# A nanobody against a haem binding domain from Denitrovibrio

The target was a protein from Denitrovibrio containing a quinohemoprotein amine dehydrogenase alpha subunit haem binding domain.

Target sequence: MSFCLVSVSFVTACGTSKISIVEEKCGICHKAEIVYKRKLTKAEWDRVVYAMKIRGLKISASEEKTLKSELYKKLGKEDK

Starting nanobody: QVQLQESGGGLVQAGGSLRLSCAASGSTDSIIAMGWYRQAPGKLRELVAAILWNGNTYYADSVKGRFTISRDNAKNTVYLQMNSLKAEDTAVYYCNALTLTPRGLQEYWGQGTQVTVSS

This is the structural model for those sequences.
């Protein structure tokens, strides 16, 4: 069983670990899988989040901080 | 690679309507957003409308209430329904797609379709 249980109100039947803020802001299951498959530098994630914000991502300043922190921690990679 | 093909532009009288289409092909599984920009002669290109794959949308203030962006996931196609058109809407409209790949964020553009609103 995957970690889908913790955020049940936001969760689909995907079999992978979930990051609640990623599910909420980046889409459920299929579209969020695009995000989970990536390991990017902090700067690259910053550009992704910015690009989504200018295209209408509904996100508060505190939610953005949480999203970036989770992306860096769980899907981040070192600069080269 | 993603290829974008726009259609639906043309000449229309003020107050009229047009529906633009943008079909995406190629590596479409990586698309996280699609949208429309426009550029009028002598002006900077501006984002008109966008739709994220989570369903959030964006509209420029100048088009809110008149334009509607929508998505047909089965065809990897987005539409821009443009109602109550004004002379100020005259521009080349460009489809745009944002992808997230192992190489990071990539942006793709269509060739553009002319919209001309006669007064």
């Amino acid at each position: 069983m995957s970690f889908c249980l913790v955020s049940v109100s936001f969760v689909t039947a995907c079999g992978t670990s979930k990051i609640s803020i990623v599910e909420e802001k980046c889409g459920i299951c299929h579209k969020a899988e695009i995000v989970y498959k990536r390991k990017l530098t902090k700067a690259e994630w910053d550009r992704v989040v910015y690009a989504m914000k200018i295209r209408g991502l509904k996100i508060s300043a505190s939610e953005e901080k949480t999203l970036k922190s989770e992306l860096y921690k769980k899907l981040g990679k070192e600069d080269k | 690679q993603v290829q974008l093909q726009e259609s639906g532009g043309g000449l229309v009288q003020a107050g009229g309507s047009l529906r633009l289409s943008c079909a995406a092909s190629g590596s479409t599984d990586s698309i996280i957003a699609m949208g429309w920009y426009r550029q009028a002669p002598g002006k900077l290109r501006e984002l008109v409308a966008a739709i994220l794959w989570n369903g959030n949308t964006y509209y420029a203030d100048s088009v809110k209430g008149r334009f509607t962006i929508s998505r047909d996931n089965a065809k990897n196609t987005v539409y821009l329904q443009m109602n109550s058109l004004k002379a100020e809407d005259t521009a080349v409209y460009y489809c745009n797609a944002l992808t997230l790949t192992p190489r990071g964020l990539q942006e793709y553009w269509g060739q553009g379709t002319q919209v001309t609103v006669s007064s």

The site comprised a largely hydrophobic helical patch on the target (Ile34, Val35, Trp45, Val48, Met52), bordered by Lys31, Arg38 and Arg55. All structures and binding changes here were predicted, not measured.

Each step was compared with the reference, the best design so far. Replaced residues belong to the binder, and the residues they touch to the target. Numbering runs sequentially along each chain, not by an antibody scheme.

## CDR2 and the surroundings of target Arg55

Step 1 changed leucine 98 to proline and glutamate 107 to glutamine. Leu98 had rested against Ala51 and Arg55, and Glu107 had formed a salt bridge with Arg55. The pair sharply lowered predicted affinity. No reliable pose emerged, perhaps because glutamine removed the charge pairing or proline distorted CDR3.

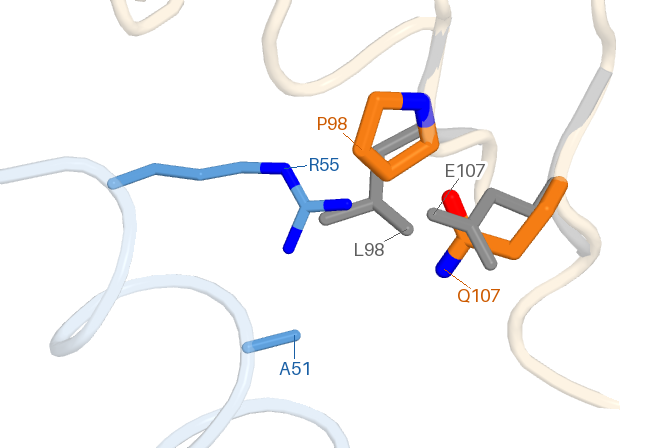
Leucine 98 to proline and glutamate 107 to glutamine, overlaid on the reference pose, with old side chains gray, new ones orange and target Ala51 and Arg55 blue. Only one of the repeated predictions is pictured each time, with dashes for its possible hydrogen bonds; the text goes by what most predictions agree on, which may be fewer bonds.

Step 2 changed alanine 50 to valine and tryptophan 53 to aspartate, at contacts with Arg55 and Lys31 respectively. The modelled variant seemed a far weaker binder. Its placement was uncertain; valine may have crowded Arg55, although aspartate could also have been responsible.

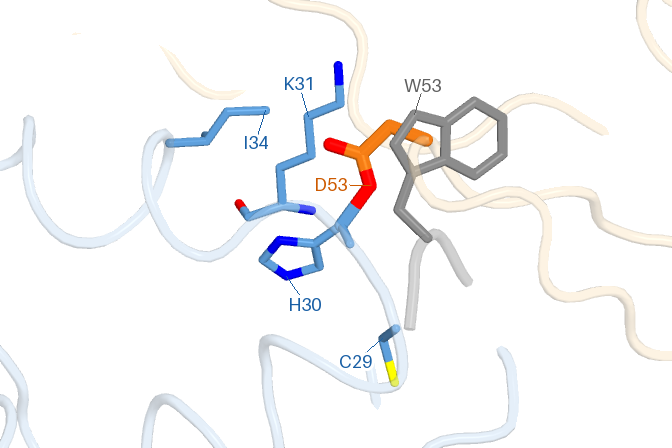
Tryptophan 53 to aspartate, near target Lys31 and Ile34.

Step 3 changed tryptophan 53 to glutamate and threonine 57 to valine. Trp53 had lain against Lys31, while Thr57 had grazed Arg55, Gly56 and Lys58. Predicted affinity came out about even. Both new residues kept those contacts, suggesting that the large ring was dispensable.

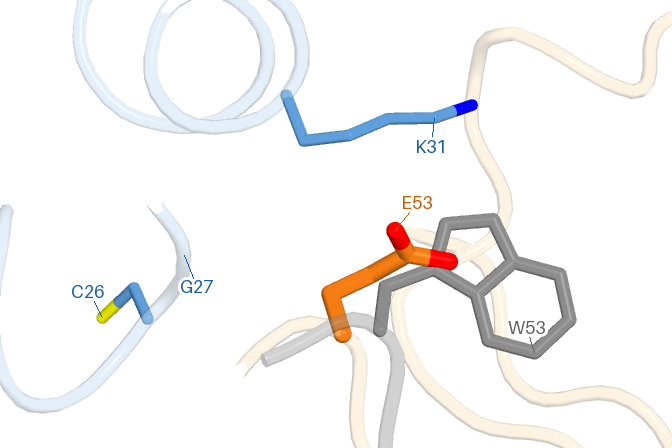
Tryptophan 53 to glutamate, near target Cys26 and Lys31.

Step 4 changed tyrosine 58 to lysine and arginine 103 to serine. Tyr58 had leaned on Arg55, and Arg103 had brushed Glu44. Computed binding was superior, and this became the reference. The lysine reached both Arg55 and Gly56, while the serine remained peripheral. Binder Leu105 gained Arg47, although binder Asn96 lost its hydrogen bond to Arg55. A flexible chain may have fitted better at 58, but neither replacement was tested alone.

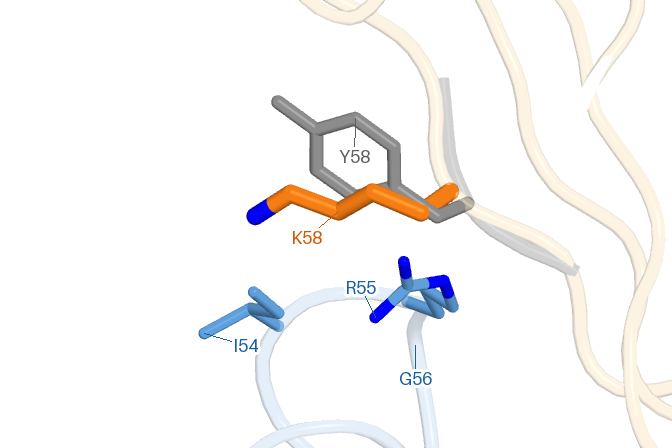
Tyrosine 58 to lysine, beside target Ile54, Arg55 and Gly56.

## CDR3 on the helices and CDR2 on the loops

Step 5 changed proline 102 to tyrosine and leucine 105 to methionine. Pro102 had touched Arg38, and Leu105 had covered Arg47 and Val48. This form was predicted to grip less tightly. Yet those contacts persisted, methionine added Ala51, and binder Asn96 regained its hydrogen bond. The contacts did not explain the decline; losing proline's rigidity may have mattered.

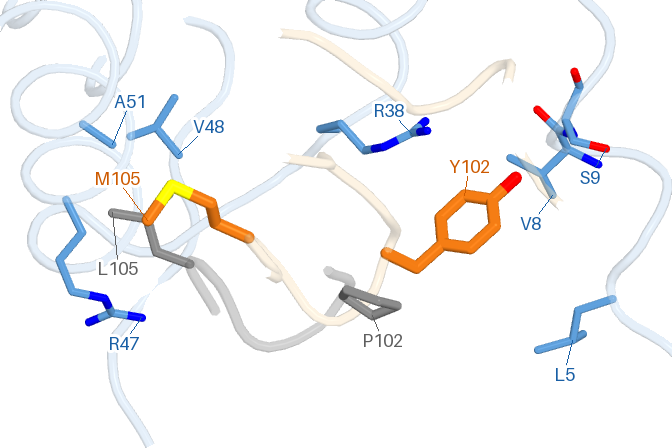
Proline 102 to tyrosine and leucine 105 to methionine, near target Arg38, Arg47 and Val48.

Step 6 changed serine 30 to glycine and leucine 100 to proline. Ser30 had skimmed Ile34 and Arg38; Leu100 had nestled against Val35, Arg38 and Trp45, its backbone hydrogen-bonded to Arg38. The replacements greatly reduced predicted affinity. No dependable complex resulted, plausibly because proline could not reproduce leucine's hydrophobic reach.

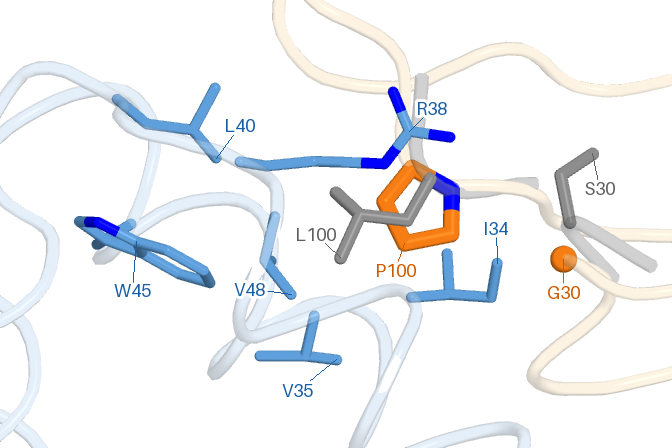
Serine 30 to glycine and leucine 100 to proline, near target Val35, Arg38 and Trp45.

Step 7 changed asparagine 54 to valine and leucine 105 to valine. Asn54 had hydrogen-bonded to the Lys25 backbone, and Leu105 had covered Arg47 and Val48. The modelled variant seemed no different as a binder. Val54 traded the hydrogen bond for packing against Cys26, Val105 kept both partners, and binder Asn56 switched its backbone partner from Lys58 to Gly56. Gains and losses apparently balanced.

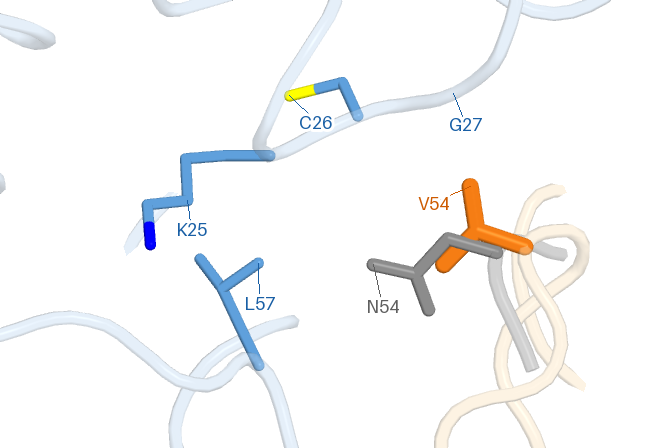
Asparagine 54 to valine, beside target Lys25 and Cys26.

Step 8 changed serine 30 to glycine, at the fringe near Ile34, and leucine 100 to alanine, against Val35, Arg38 and Trp45. Predicted affinity fell far behind. The pose was unresolved. Alanine lacks proline's backbone restrictions, so lost hydrophobic bulk was a likely cause, though Gly30 accompanied both variants.

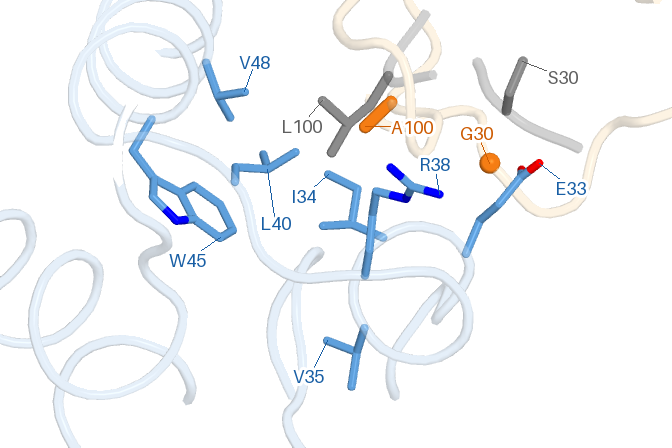
Serine 30 to glycine and leucine 100 to alanine, near target Ile34, Val35 and Trp45.

Step 9 changed asparagine 56 to serine and lysine 58 to tyrosine. Asn56 had touched target Leu57 and Lys58, hydrogen-bonding to the latter's backbone; binder Lys58 had met Arg55 and Gly56. Computed binding was inferior. Serine only grazed Gly56 and tyrosine kept only Arg55, probably loosening the hold on this loop, although binder Asn96 recovered its hydrogen bond.

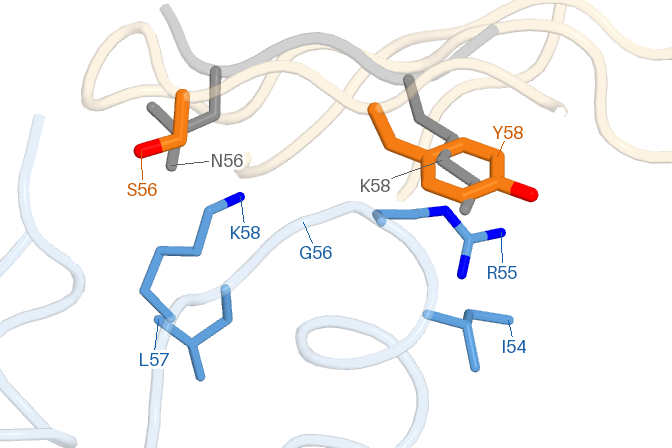
Asparagine 56 to serine and lysine 58 to tyrosine, along target Arg55 to Lys58.

Step 10 changed tryptophan 53 to isoleucine and leucine 105 to proline. Trp53 had touched Lys31, and Leu105 had touched Arg47 and Val48. This form was predicted to grip more tightly and became the reference. Isoleucine added Cys26, while proline kept both contacts. Binder Asn54 now packed against Lys25 and Cys26, and binder Asn96 again bonded to Arg55. A closer CDR2 fit or a stiffer CDR3 could have accounted for the gain.

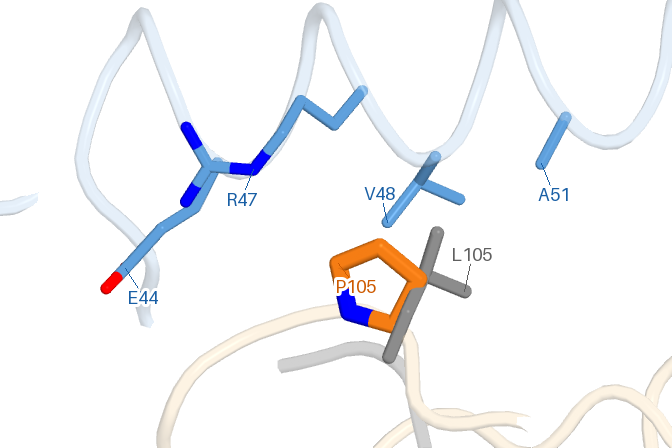
Leucine 105 to proline, beside target Arg47 and Val48.

## The hydrophobic patch and its rim

Step 11 changed aspartate 29 to isoleucine and isoleucine 53 to glutamate. Asp29 had brushed Ile34, and Ile53 had met Cys26 and Lys31. The pair lowered predicted affinity. The backbones of binder Thr28 and Ile29 gained hydrogen bonds to Lys31, but binder positions 53 and 54 lost Cys26, and binder Leu100 lost Ile34. Glutamate, which had roughly matched tryptophan, perhaps suited this spot less than isoleucine.

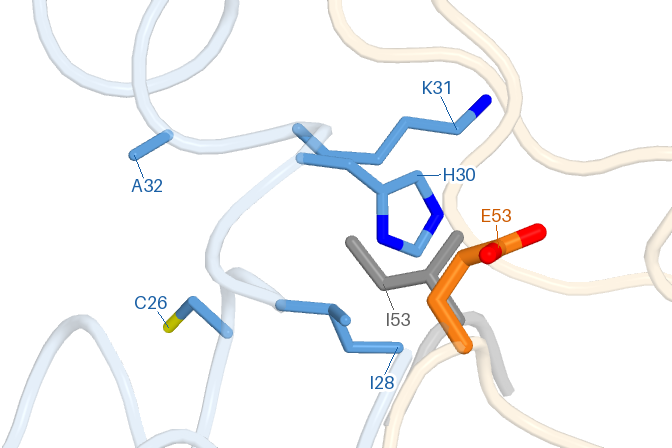
Isoleucine 53 to glutamate, near target Cys26 and Lys31.

Step 12 changed lysine 58 to serine and leucine 100 to glutamate. Binder Lys58 had spanned Ile54, Arg55 and Gly56; Leu100 had contacted Ile34, Val35, Arg38, Trp45 and Val48. The modelled variant seemed a much weaker binder. It found no convincing pose, probably because burying a carboxylate among hydrophobic residues is costly, though serine's shorter reach may have contributed.

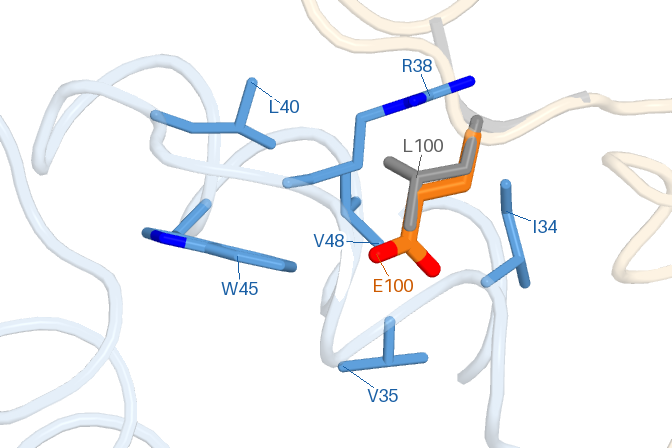
Leucine 100 to glutamate, overlaid on the reference pose by target Val35, Trp45 and Val48.

Step 13 changed leucine 52 to glutamine and isoleucine 53 to phenylalanine. Leu52 had sat against Met52, Arg55 and Leu57, and Ile53 against Cys26 and Lys31. Predicted affinity came out behind. Glutamine hydrogen-bonded to the Arg55 and Gly56 backbones but lost Leu57, while phenylalanine added Ile34. Binder Asn54 lost its packing and binder Asn56 its hydrogen bond, so the new contacts apparently came at their neighbours' expense.

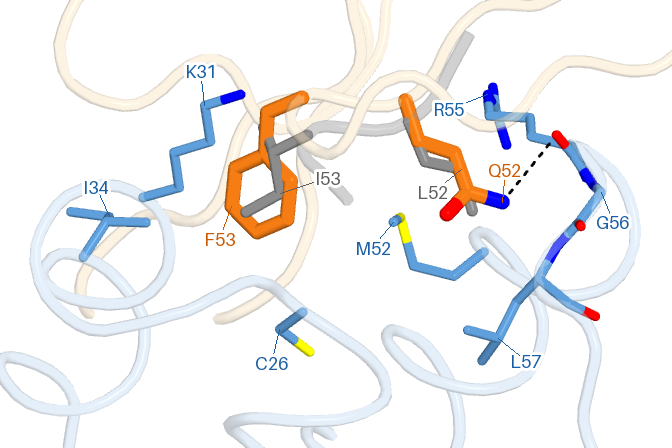
Leucine 52 to glutamine and isoleucine 53 to phenylalanine, near target Cys26, Met52 and Arg55.

Step 14 changed alanine 50 to glutamate and lysine 58 to serine. Both had touched Arg55, the lysine also reaching Ile54 and Gly56. Computed binding was greatly inferior, with no trustworthy pose. Despite its complementary charge, glutamate may have been too large, like valine before it; serine's share remained unknown.

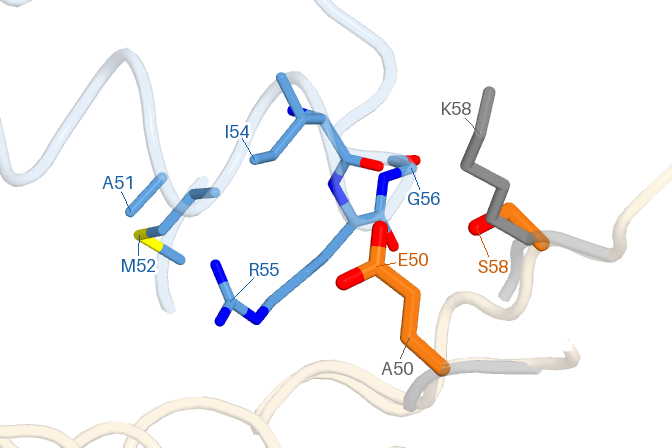
Alanine 50 to glutamate and lysine 58 to serine, overlaid on the reference pose by target Arg55.

Step 15 changed isoleucine 32 to phenylalanine and leucine 52 to valine. Both had touched Met52, the leucine also meeting Arg55 and Leu57. This form was predicted to grip less tightly. Phenylalanine added Cys26, Ile34, Val35 and Val48, but valine lost Leu57, binder Leu100 lost Val35 and binder Asn54 lost Cys26. The ring may have competed with its neighbours for space.

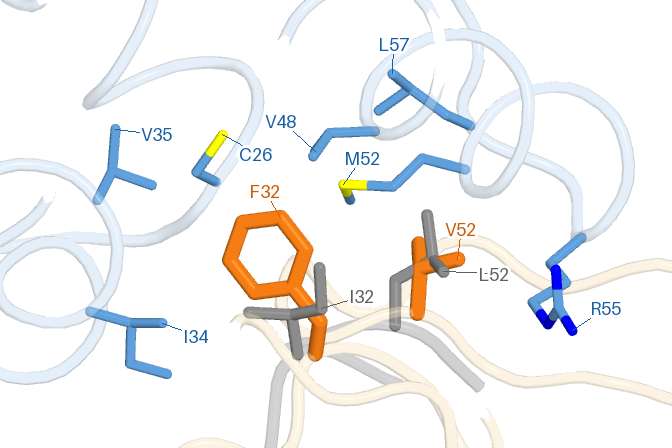
Isoleucine 32 to phenylalanine and leucine 52 to valine, near target Val35, Met52 and Leu57.

Step 16 changed leucine 52 to valine, beside Met52, Arg55 and Leu57, and leucine 100 to aspartate, in the hydrophobic patch. The pair steeply lowered predicted affinity. No clear pose remained. Since Val52 had allowed one in step 15, the charge at 100 was the likelier cause.

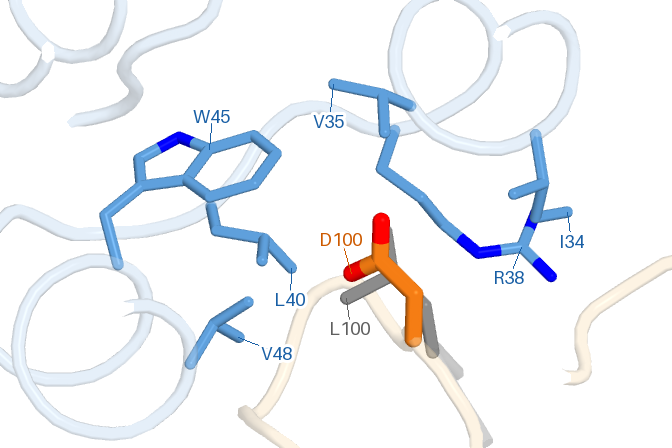
Leucine 100 to aspartate, overlaid on the reference pose by target Val35, Arg38 and Trp45.

Step 17 changed leucine 100 to serine, in the same patch, and serine 103 to tyrosine, where Leu40 and Glu44 had been just within reach. The modelled variant seemed a far weaker binder. It could not be placed reliably, again suggesting a need for hydrophobic bulk at 100.

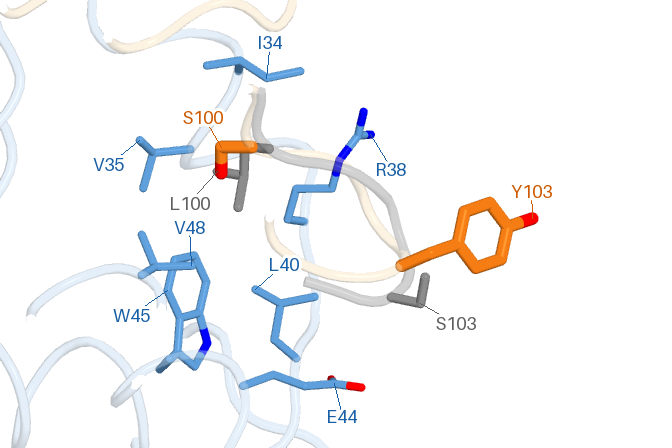
Leucine 100 to serine and serine 103 to tyrosine, overlaid on the reference pose by target Leu40, Glu44 and Trp45.

Step 18 changed isoleucine 53 to leucine and serine 103 to phenylalanine. Ile53 had met Cys26 and Lys31, while Ser103 had grazed Leu40 and Glu44. Predicted affinity came out about even. Leucine only brushed Cys26 and Gly27, binder Asn54 lost Cys26, and phenylalanine stayed peripheral. Close packing on Cys26 was apparently not essential.

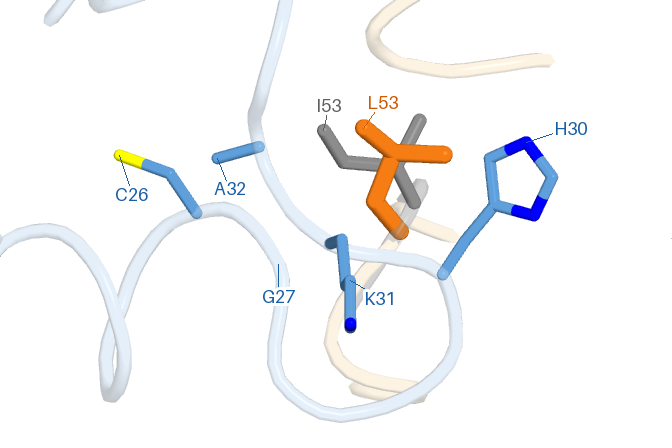
Isoleucine 53 to leucine, near target Cys26, Gly27 and Lys31.

## The whole interface

The best design came from step 10 and carried Ile53, Lys58, Ser103 and Pro105. Its modelled interface was confident, and its predicted binding far exceeded that of the starting nanobody.

Final sequence: QVQLQESGGGLVQAGGSLRLSCAASGSTDSIIAMGWYRQAPGKLRELVAAILINGNTKYADSVKGRFTISRDNAKNTVYLQMNSLKAEDTAVYYCNALTLTPSGPQEYWGQGTQVTVSS

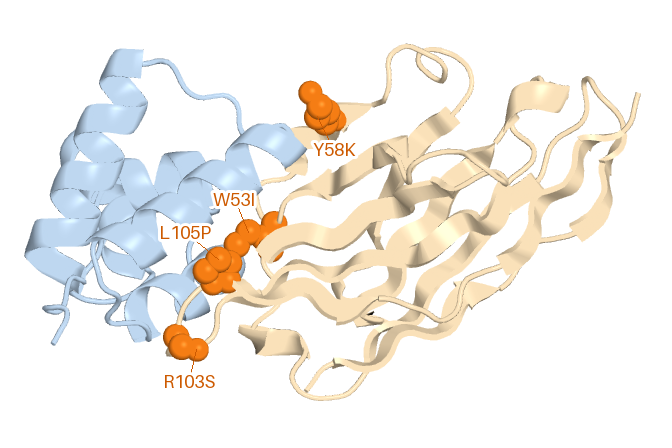
The final complex, with the target pale blue, the binder pale orange and side chains differing from the start as orange spheres.

Because replacements came in pairs, individual preferences remained inferences. The predictions most consistently favored leucine at binder position 100, filling the patch around target Val35, Trp45 and Val48 while its backbone bonded to Arg38. Around target Arg55, they favored a small Ala50, hydrophobic Leu52 and Leu98, hydrogen bonds from Tyr37 and Asn96, and a salt bridge from Glu107.

At the rim, the predictions favored an aliphatic residue at binder position 53, Asn56 and Lys58 along the loop following target Arg55, and prolines at 102 and 105, while position 103 appeared permissive. They argued against small, polar or charged residues at 100, anything larger than alanine at 50, and added bulk that displaced neighbouring contacts.